# A helical minibinder against a YHS domain protein

This site on the YHS domain protein from an Anaerolineales bacterium posed a problem of mixed chemistry. Aromatic rings lay beside a glycine-containing loop that offered mostly backbone, with charged side chains around the margins. A binder had to cover the greasy surface while accommodating those charges. All structures and binding effects described here were computed, and none were measured.

Target sequence: MSQLNLANNLAVHGYDVVAYFDNTPKVGDPVLSVEHGGAVYYFANADNKQRFEANPAQFVPAYGGWCAYAMSEGKQFDIDPRSFKIVNGRLHLFYDGVGGRTIDFWNESEVDRIKKAEAVWQNN

Starting binder, 94 residues: NSLEAHVLMAFFFRLMERFAEVLKHAEGKSIEQLRKEMEKEAEKVIKIFQKRIKEKGFSKKARKRMEKRFRQIEKLSIEQELEKHAAAVAAAAQ

Backbone model:
Amino acid sequence: MSQLNLANNLAVHGYDVVAYFDNTPKVGDPVLSVEHGGAVYYFANADNKQRFEANPAQFVPAYGGWCAYAMSEGKQFDIDPRSFKIVNGRLHLFYDGVGGRTIDFWNESEVDRIKKAEAVWQNN
Amino acid sequence: NSLEAHVLMAFFFRLMERFAEVLKHAEGKSIEQLRKEMEKEAEKVIKIFQKRIKEKGFSKKARKRMEKRFRQIEKLSIEQELEKHAAAVAAAAQ
Repeated sequence: MSQLNLANNLAVHGYDVVAYFDNTPKVGDPVLSVEHGGAVYYFANADNKQRFEANPAQFVPAYGGWCAYAMSEGKQFDIDPRSFKIVNGRLHLFYDGVGGRTIDFWNESEVDRIKKAEAVWQNN
Repeated sequence: NSLEAHVLMAFFFRLMERFAEVLKHAEGKSIEQLRKEMEKEAEKVIKIFQKRIKEKGFSKKARKRMEKRFRQIEKLSIEQELEKHAAAVAAAAQ
């Protein structure tokens, strides 16, 4: 059973996972929430909450919400919710901080990184 | 330099693994105790990476540049991890 990247059961630091598909990360409102798969998700508006409820699998982040680059290295690492990319229709999130911007390393060899991250995630 | 950036990221990931281990056993320890333990672990990681960059054939100039960055990353990472730890402890007490 793969462990999700949660803080007090909250996913993605409280950012609206649906908003990413409109290419605009938005902080969700705690009063607009859904529990799904052991995680709590906040939404910026009622429409996004309804979109999530209709098909949660479409919007949940890849690799449990862990950094996709770190996953390709066999590691679970927290993310910056503003560092994201939609890859093959799935929300991918990345670390961005003191150690650098992992999305840049991901972009250098994305095809290989996808293969590695998928392999690691499936074996968890 | 892309090669240097990759080395720095590898250093950072290794450092964070060591800090996570320190924090697993944080209960009952002061921030100053945790800081000293993290500094001790960081010294071990720095020594490992100093050896690694020499073995990989980086120039003396490049190694000196990366070692300066190792120390900068150490300082900032310890402060960030201790701030996160203190906030988590405060939230749990609430």

Binder helix 1 supplied most of the starting interface, running from the target's helical F105 and E108, past its V98–G100 loop, to its Y69, K75 and F77. Binder helix 3 added contact with target V98. At each step, a script changed the best binder so far, called the baseline.

## Helix 1 and the aromatic surface

Step 1 combined binder F12→P and E17→M. F12 had rested against target F77, Y95, V98 and G99, and E17 had formed a salt bridge with target K75. In predicted binding, the pair was a large step backward from the baseline. The variant could not be placed reliably on the target. Proline tends to disrupt helices and methionine cannot form a salt bridge, so either change could have contributed.

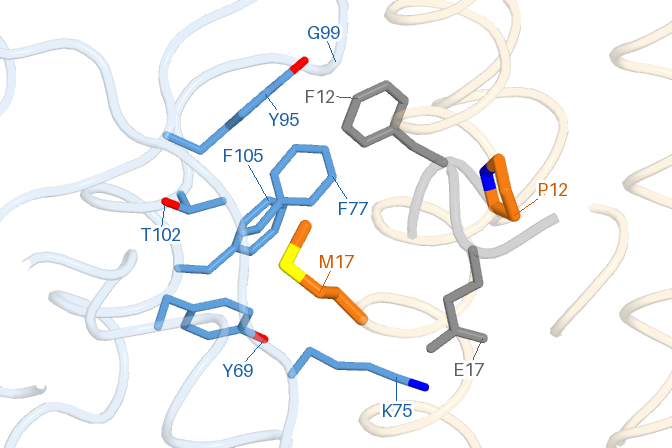
Binder F12→P and E17→M near target K75, F77, Y95 and G99, with old side chains gray, new ones orange and target residues blue. In every panel, a dashed line is a polar contact in that particular model; some don't hold up in repeat predictions, and the text doesn't count them.

Step 2 made A5→L, at a binder alanine that lay against target F105. The predicted call was worse. Leucine still met F105, but binder I73 lost its contact with target V98. The larger side chain may have shifted how the binder sat.

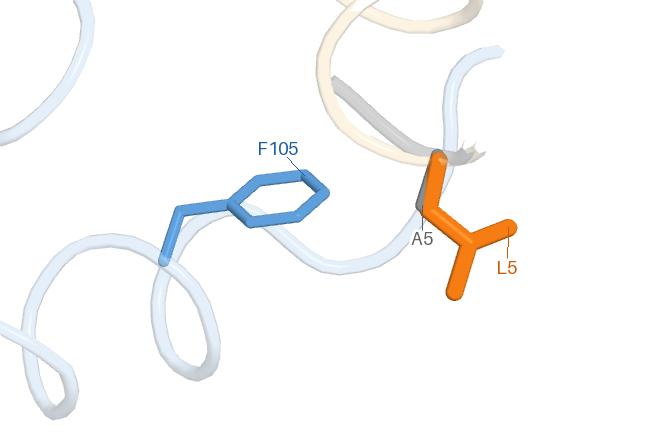
Binder A5→L beside target F105.

Step 3 made M9→E, at a methionine that lay across target G99, G100, T102 and F105. This binder fell far short of the baseline in predicted binding. No dependable model of the complex emerged. Glutamate probably paid heavily for burying a charge against backbone and an aromatic ring.

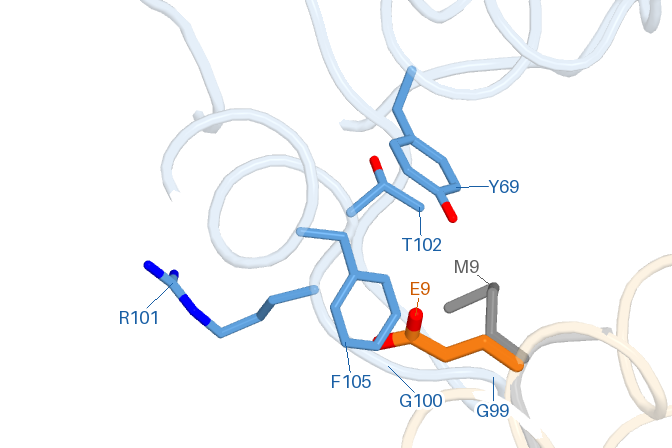
Binder M9→E, laid onto the earlier design's pose, near target G99, G100, T102 and F105.

Step 4 made H6→N. The histidine had touched target F105 and E108, with a hydrogen bond to the latter. Predicted binding took a large step back, and the binder's position became uncertain. Asparagine can donate a hydrogen bond, but it is shorter and has no ring, so it may have been unable to serve both partners.

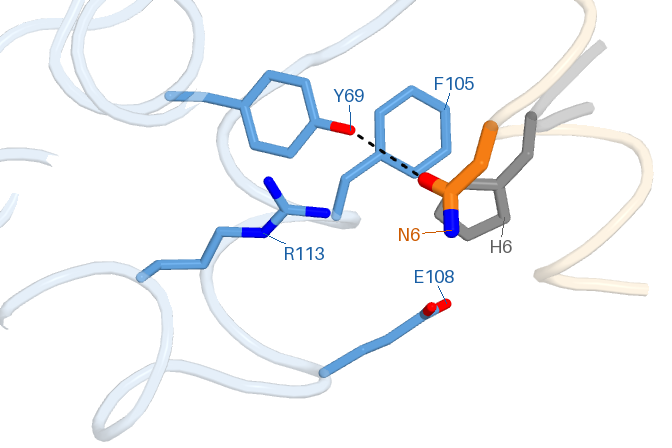
Binder H6→N near target F105 and E108.

Step 5 made F12→I, replacing the ring that met target F77, Y95, V98 and G99. The computed verdict was far worse, with no reliable binding geometry. Hydrophobicity alone appeared insufficient: isoleucine branches near the backbone and lacks the reach and flat face of phenylalanine.

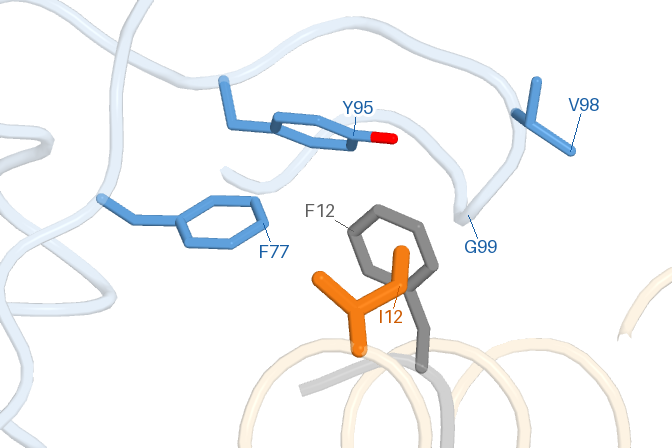
Binder F12→I among target F77, Y95, V98 and G99.

Step 6 paired H6→Y with S77→T. H6 had engaged target F105 and E108, while binder S77, in helix 3, had only grazed target V98. The variant was predicted to underperform the baseline by a wide margin. Its placement was unresolved. Both new side chains were bulkier, but this step could not separate their effects.

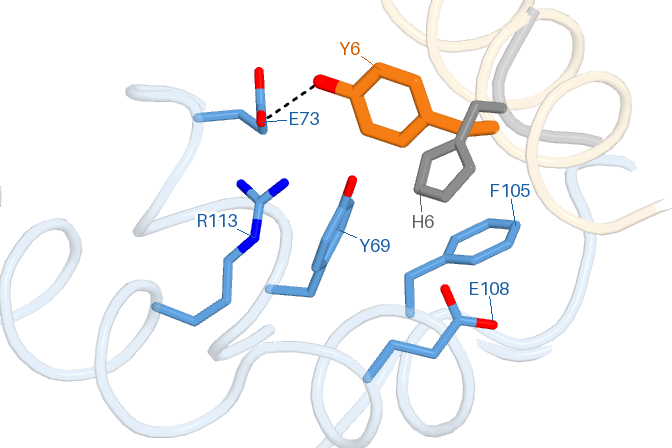
Binder H6→Y near target Y69, F105 and E108.

Step 7 made H6→M, again at the histidine spanning target F105 and E108. For predicted binding, this was a major setback, and the complex could not be modelled with confidence. Methionine could in principle cover an aromatic ring, but it had no hydrogen-bond donor to offer E108.

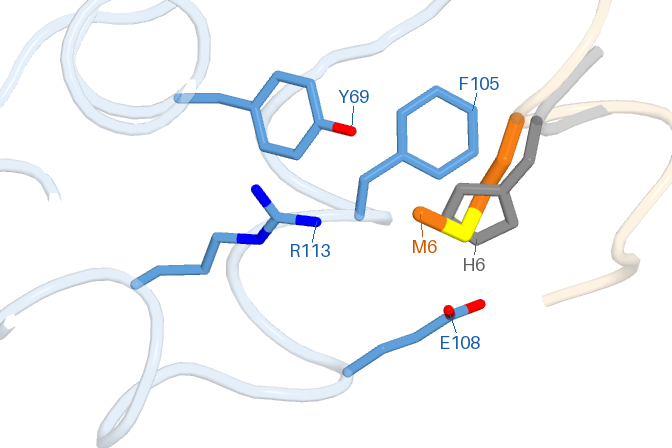
Binder H6→M near target F105 and E108.

Step 8 made M9→Q, at the contact with target G99, G100, T102 and F105. The predicted call was much worse, with no well-defined pose. Glutamine is neutral and close to methionine in length. Together with the glutamate result, this suggested that the position needed a nonpolar side chain, and that avoiding charge was not enough.

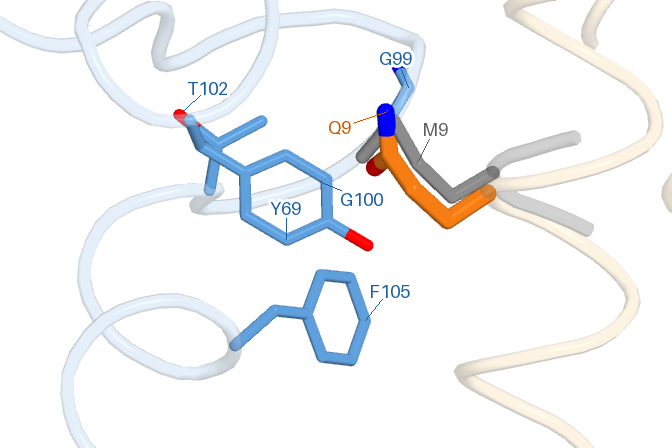
Binder M9→Q near target G99, G100, T102 and F105.

Step 9 combined A5→E, at the contact with target F105, and F12→Y, at the contact with target F77, Y95, V98 and G99. This binder trailed the baseline badly in predicted binding and had no trustworthy placement. Both changes put polar groups against largely nonpolar surface, though neither was tested alone. The starting binder remained the baseline.

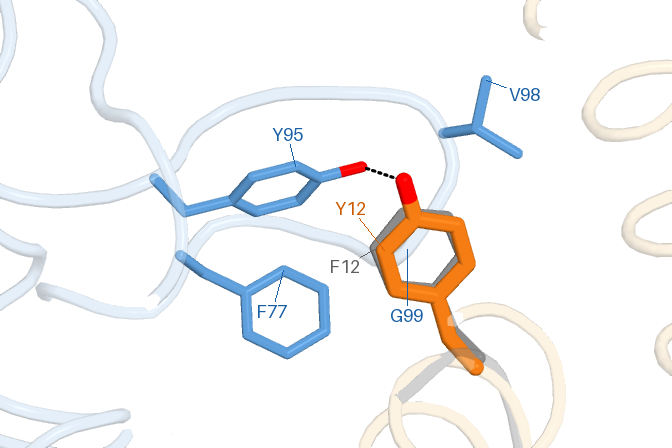
Binder F12→Y among target F77, Y95, V98 and G99.

## The N-terminus and the adjoining helix

Step 10 made N1→Q in the binder's terminal loop, where asparagine had made no lasting target contact. In predicted binding, this was an improvement over the baseline. Q1 lay against target D104, F105 and E108, and its backbone formed a hydrogen bond with E108. The extra methylene may have helped the terminus settle along the target helix, extending the interface at an edge suited to a polar residue. N1→Q was carried forward.

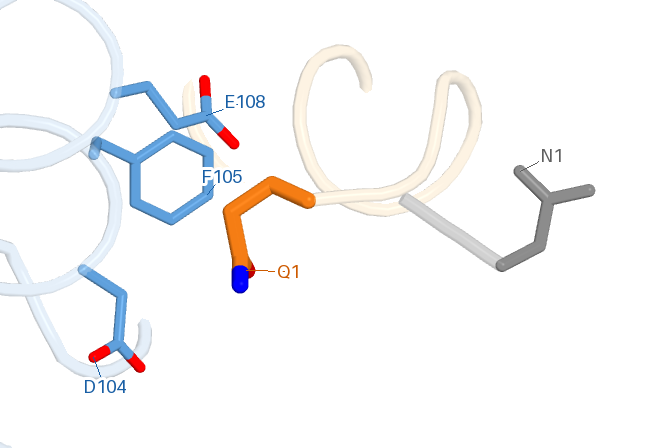
Binder N1→Q beside target D104, F105 and E108, with the old binder laid onto the new pose.

Step 11 paired M9→Q with E17→L. In the new baseline, M9 touched target G100, T102 and F105, and E17 still paired with target K75. The computed verdict was far worse, with no credible pose. M9→Q alone had already caused a large predicted loss, so the cost of removing the salt bridge remained unknown.

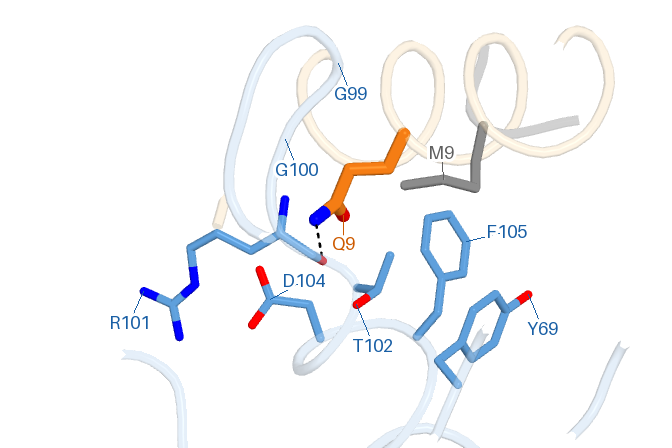
Binder M9→Q near target G100, T102 and F105.

## Helix 3 and the periphery

Step 12 made S77→A, at the binder serine that brushed target V98. This variant underperformed the baseline in predicted binding. Alanine kept the same faint contact, so the contacts did not explain the loss.

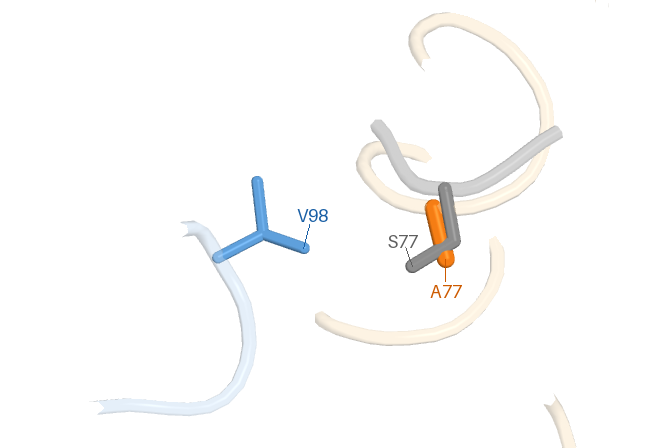
Binder S77→A near target V98.

Step 13 combined A5→G with A62→T. A5 had rested on target F105, while A62, in helix 3, had no stable target contact. Predicted binding was a step backward. G5 only skimmed F105 and binder Q1 lost its contact with that ring, although binder H6 gained a hydrogen bond to target Y69. Removing the methyl group may have loosened the fit or the helix, but A62→T could also have contributed.

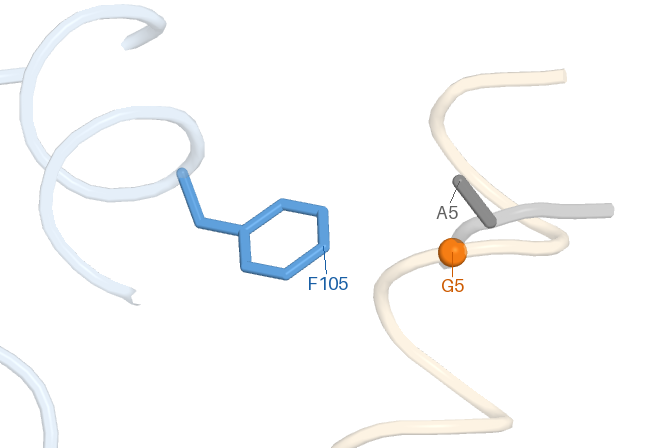
Binder A5→G beside target F105.

Step 14 paired I53→T with Q80→E. I53, in binder helix 2, had made no persistent target contact, and Q80, in helix 3, had just reached target V98. The predicted call was better. T53 stayed off the interface and E80 remained marginal at V98, so the contacts offered no explanation and neither change could be credited alone. Both joined N1→Q in the baseline.

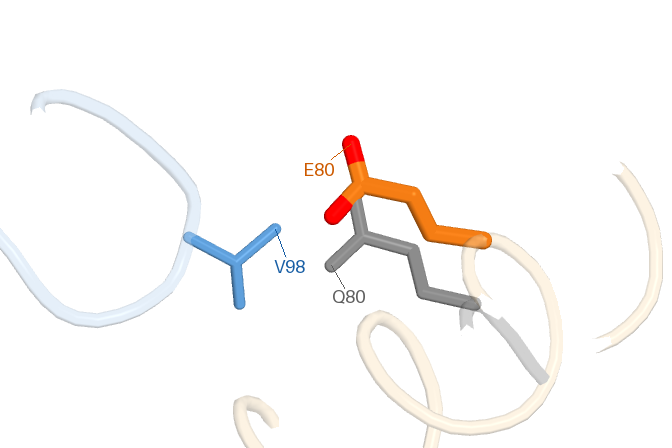
Binder Q80→E near target V98.

## Contacts around target E108, V98 and K75

Step 15 made H6→Y on its own. The histidine had been touching target F105 and hydrogen bonding to target E108. This binder was predicted to bind far less well than the baseline. Yet tyrosine kept both interactions, and binder M9 regained contact with target G99, so the contacts did not account for the drop. Given the asparagine and methionine results, histidine's particular size and donor geometry may have mattered.

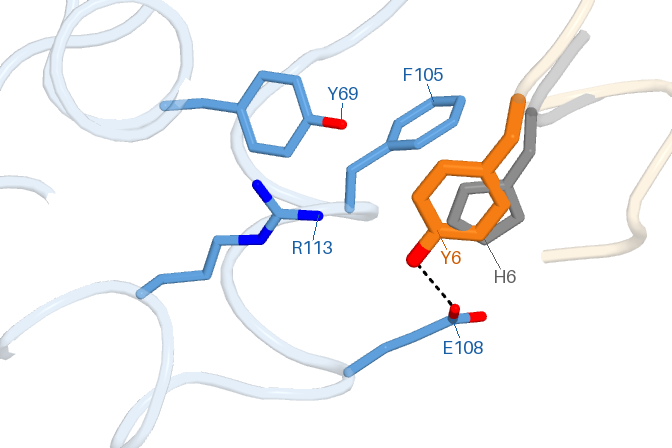
Binder H6→Y near target F105 and E108.

Step 16 repeated S77→A on the updated baseline, where the serine still grazed target V98. In predicted binding, it was neither a gain nor a loss. Alanine also grazed V98, while binder F12 gained contact with that valine and binder I73 lost it. The contrast with step 12 suggested that the effect depended on the surrounding sequence. The change was not kept.

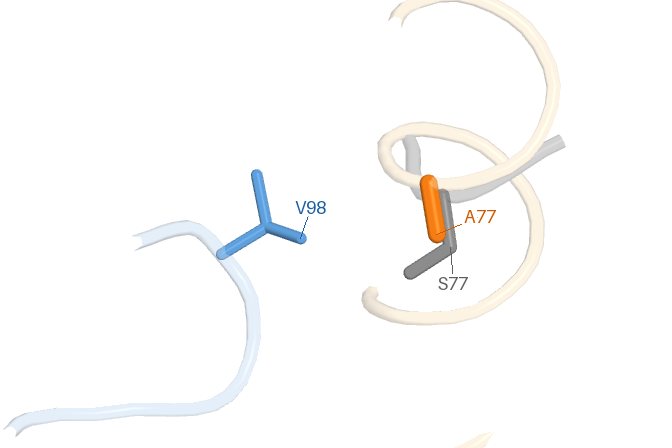
Binder S77→A beside target V98.

Step 17 made F13→R, replacing a ring that lay against target Y69, A70, K75 and F77. The computed verdict was far worse, and the binder could not be confidently positioned. Arginine probably gave up aromatic packing while bringing a positive charge close to K75.

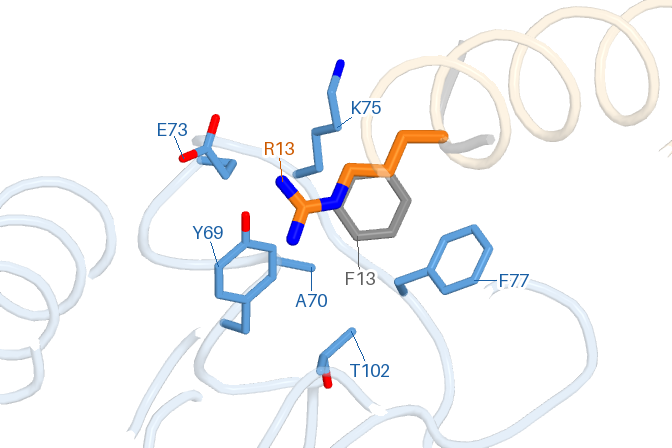
Binder F13→R, laid onto the earlier design's pose, near target Y69, A70, K75 and F77.

## The resulting complex

The best design was the step 14 binder, carrying N1→Q, I53→T and Q80→E. It was predicted to bind far better than the starting binder, with a confidently modelled interface.

Final sequence: QSLEAHVLMAFFFRLMERFAEVLKHAEGKSIEQLRKEMEKEAEKVIKIFQKRTKEKGFSKKARKRMEKRFRQIEKLSIEEELEKHAAAVAAAAQ

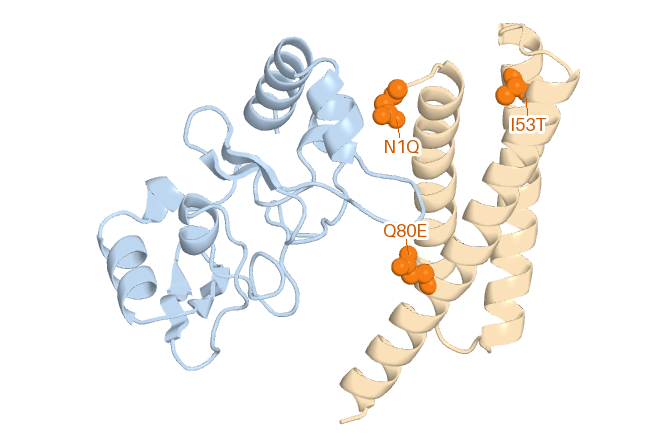
The whole final complex, with the target pale blue, the binder pale orange and side chains that differ from the start as orange spheres.

## What the predictions favor at this site

The predictions favored a nonpolar core on binder helix 1: methionine at position 9 over target G100, T102 and F105, phenylalanine at 12 against target F77, Y95 and G99, and phenylalanine at 13 against target Y69, A70, K75 and F77. They disfavored polar replacements at 9, a branched aliphatic residue at 12 and a positive charge at 13.

Around target F105 and E108, they favored glutamine at binder position 1, a small alanine at 5 and histidine at 6. Extra bulk at 5 was unfavorable, and every replacement tried at 6 brought a large predicted loss, even when the hydrogen bond survived.

Binder M16 against target F77, and binder I73 and L76 against target V98, completed the nonpolar surface but were never varied. Binder E17 kept its salt bridge with target K75, though its value was never isolated. At the periphery, the predictions favored binder T53 and E80 as a pair and gave no reason to replace binder S77.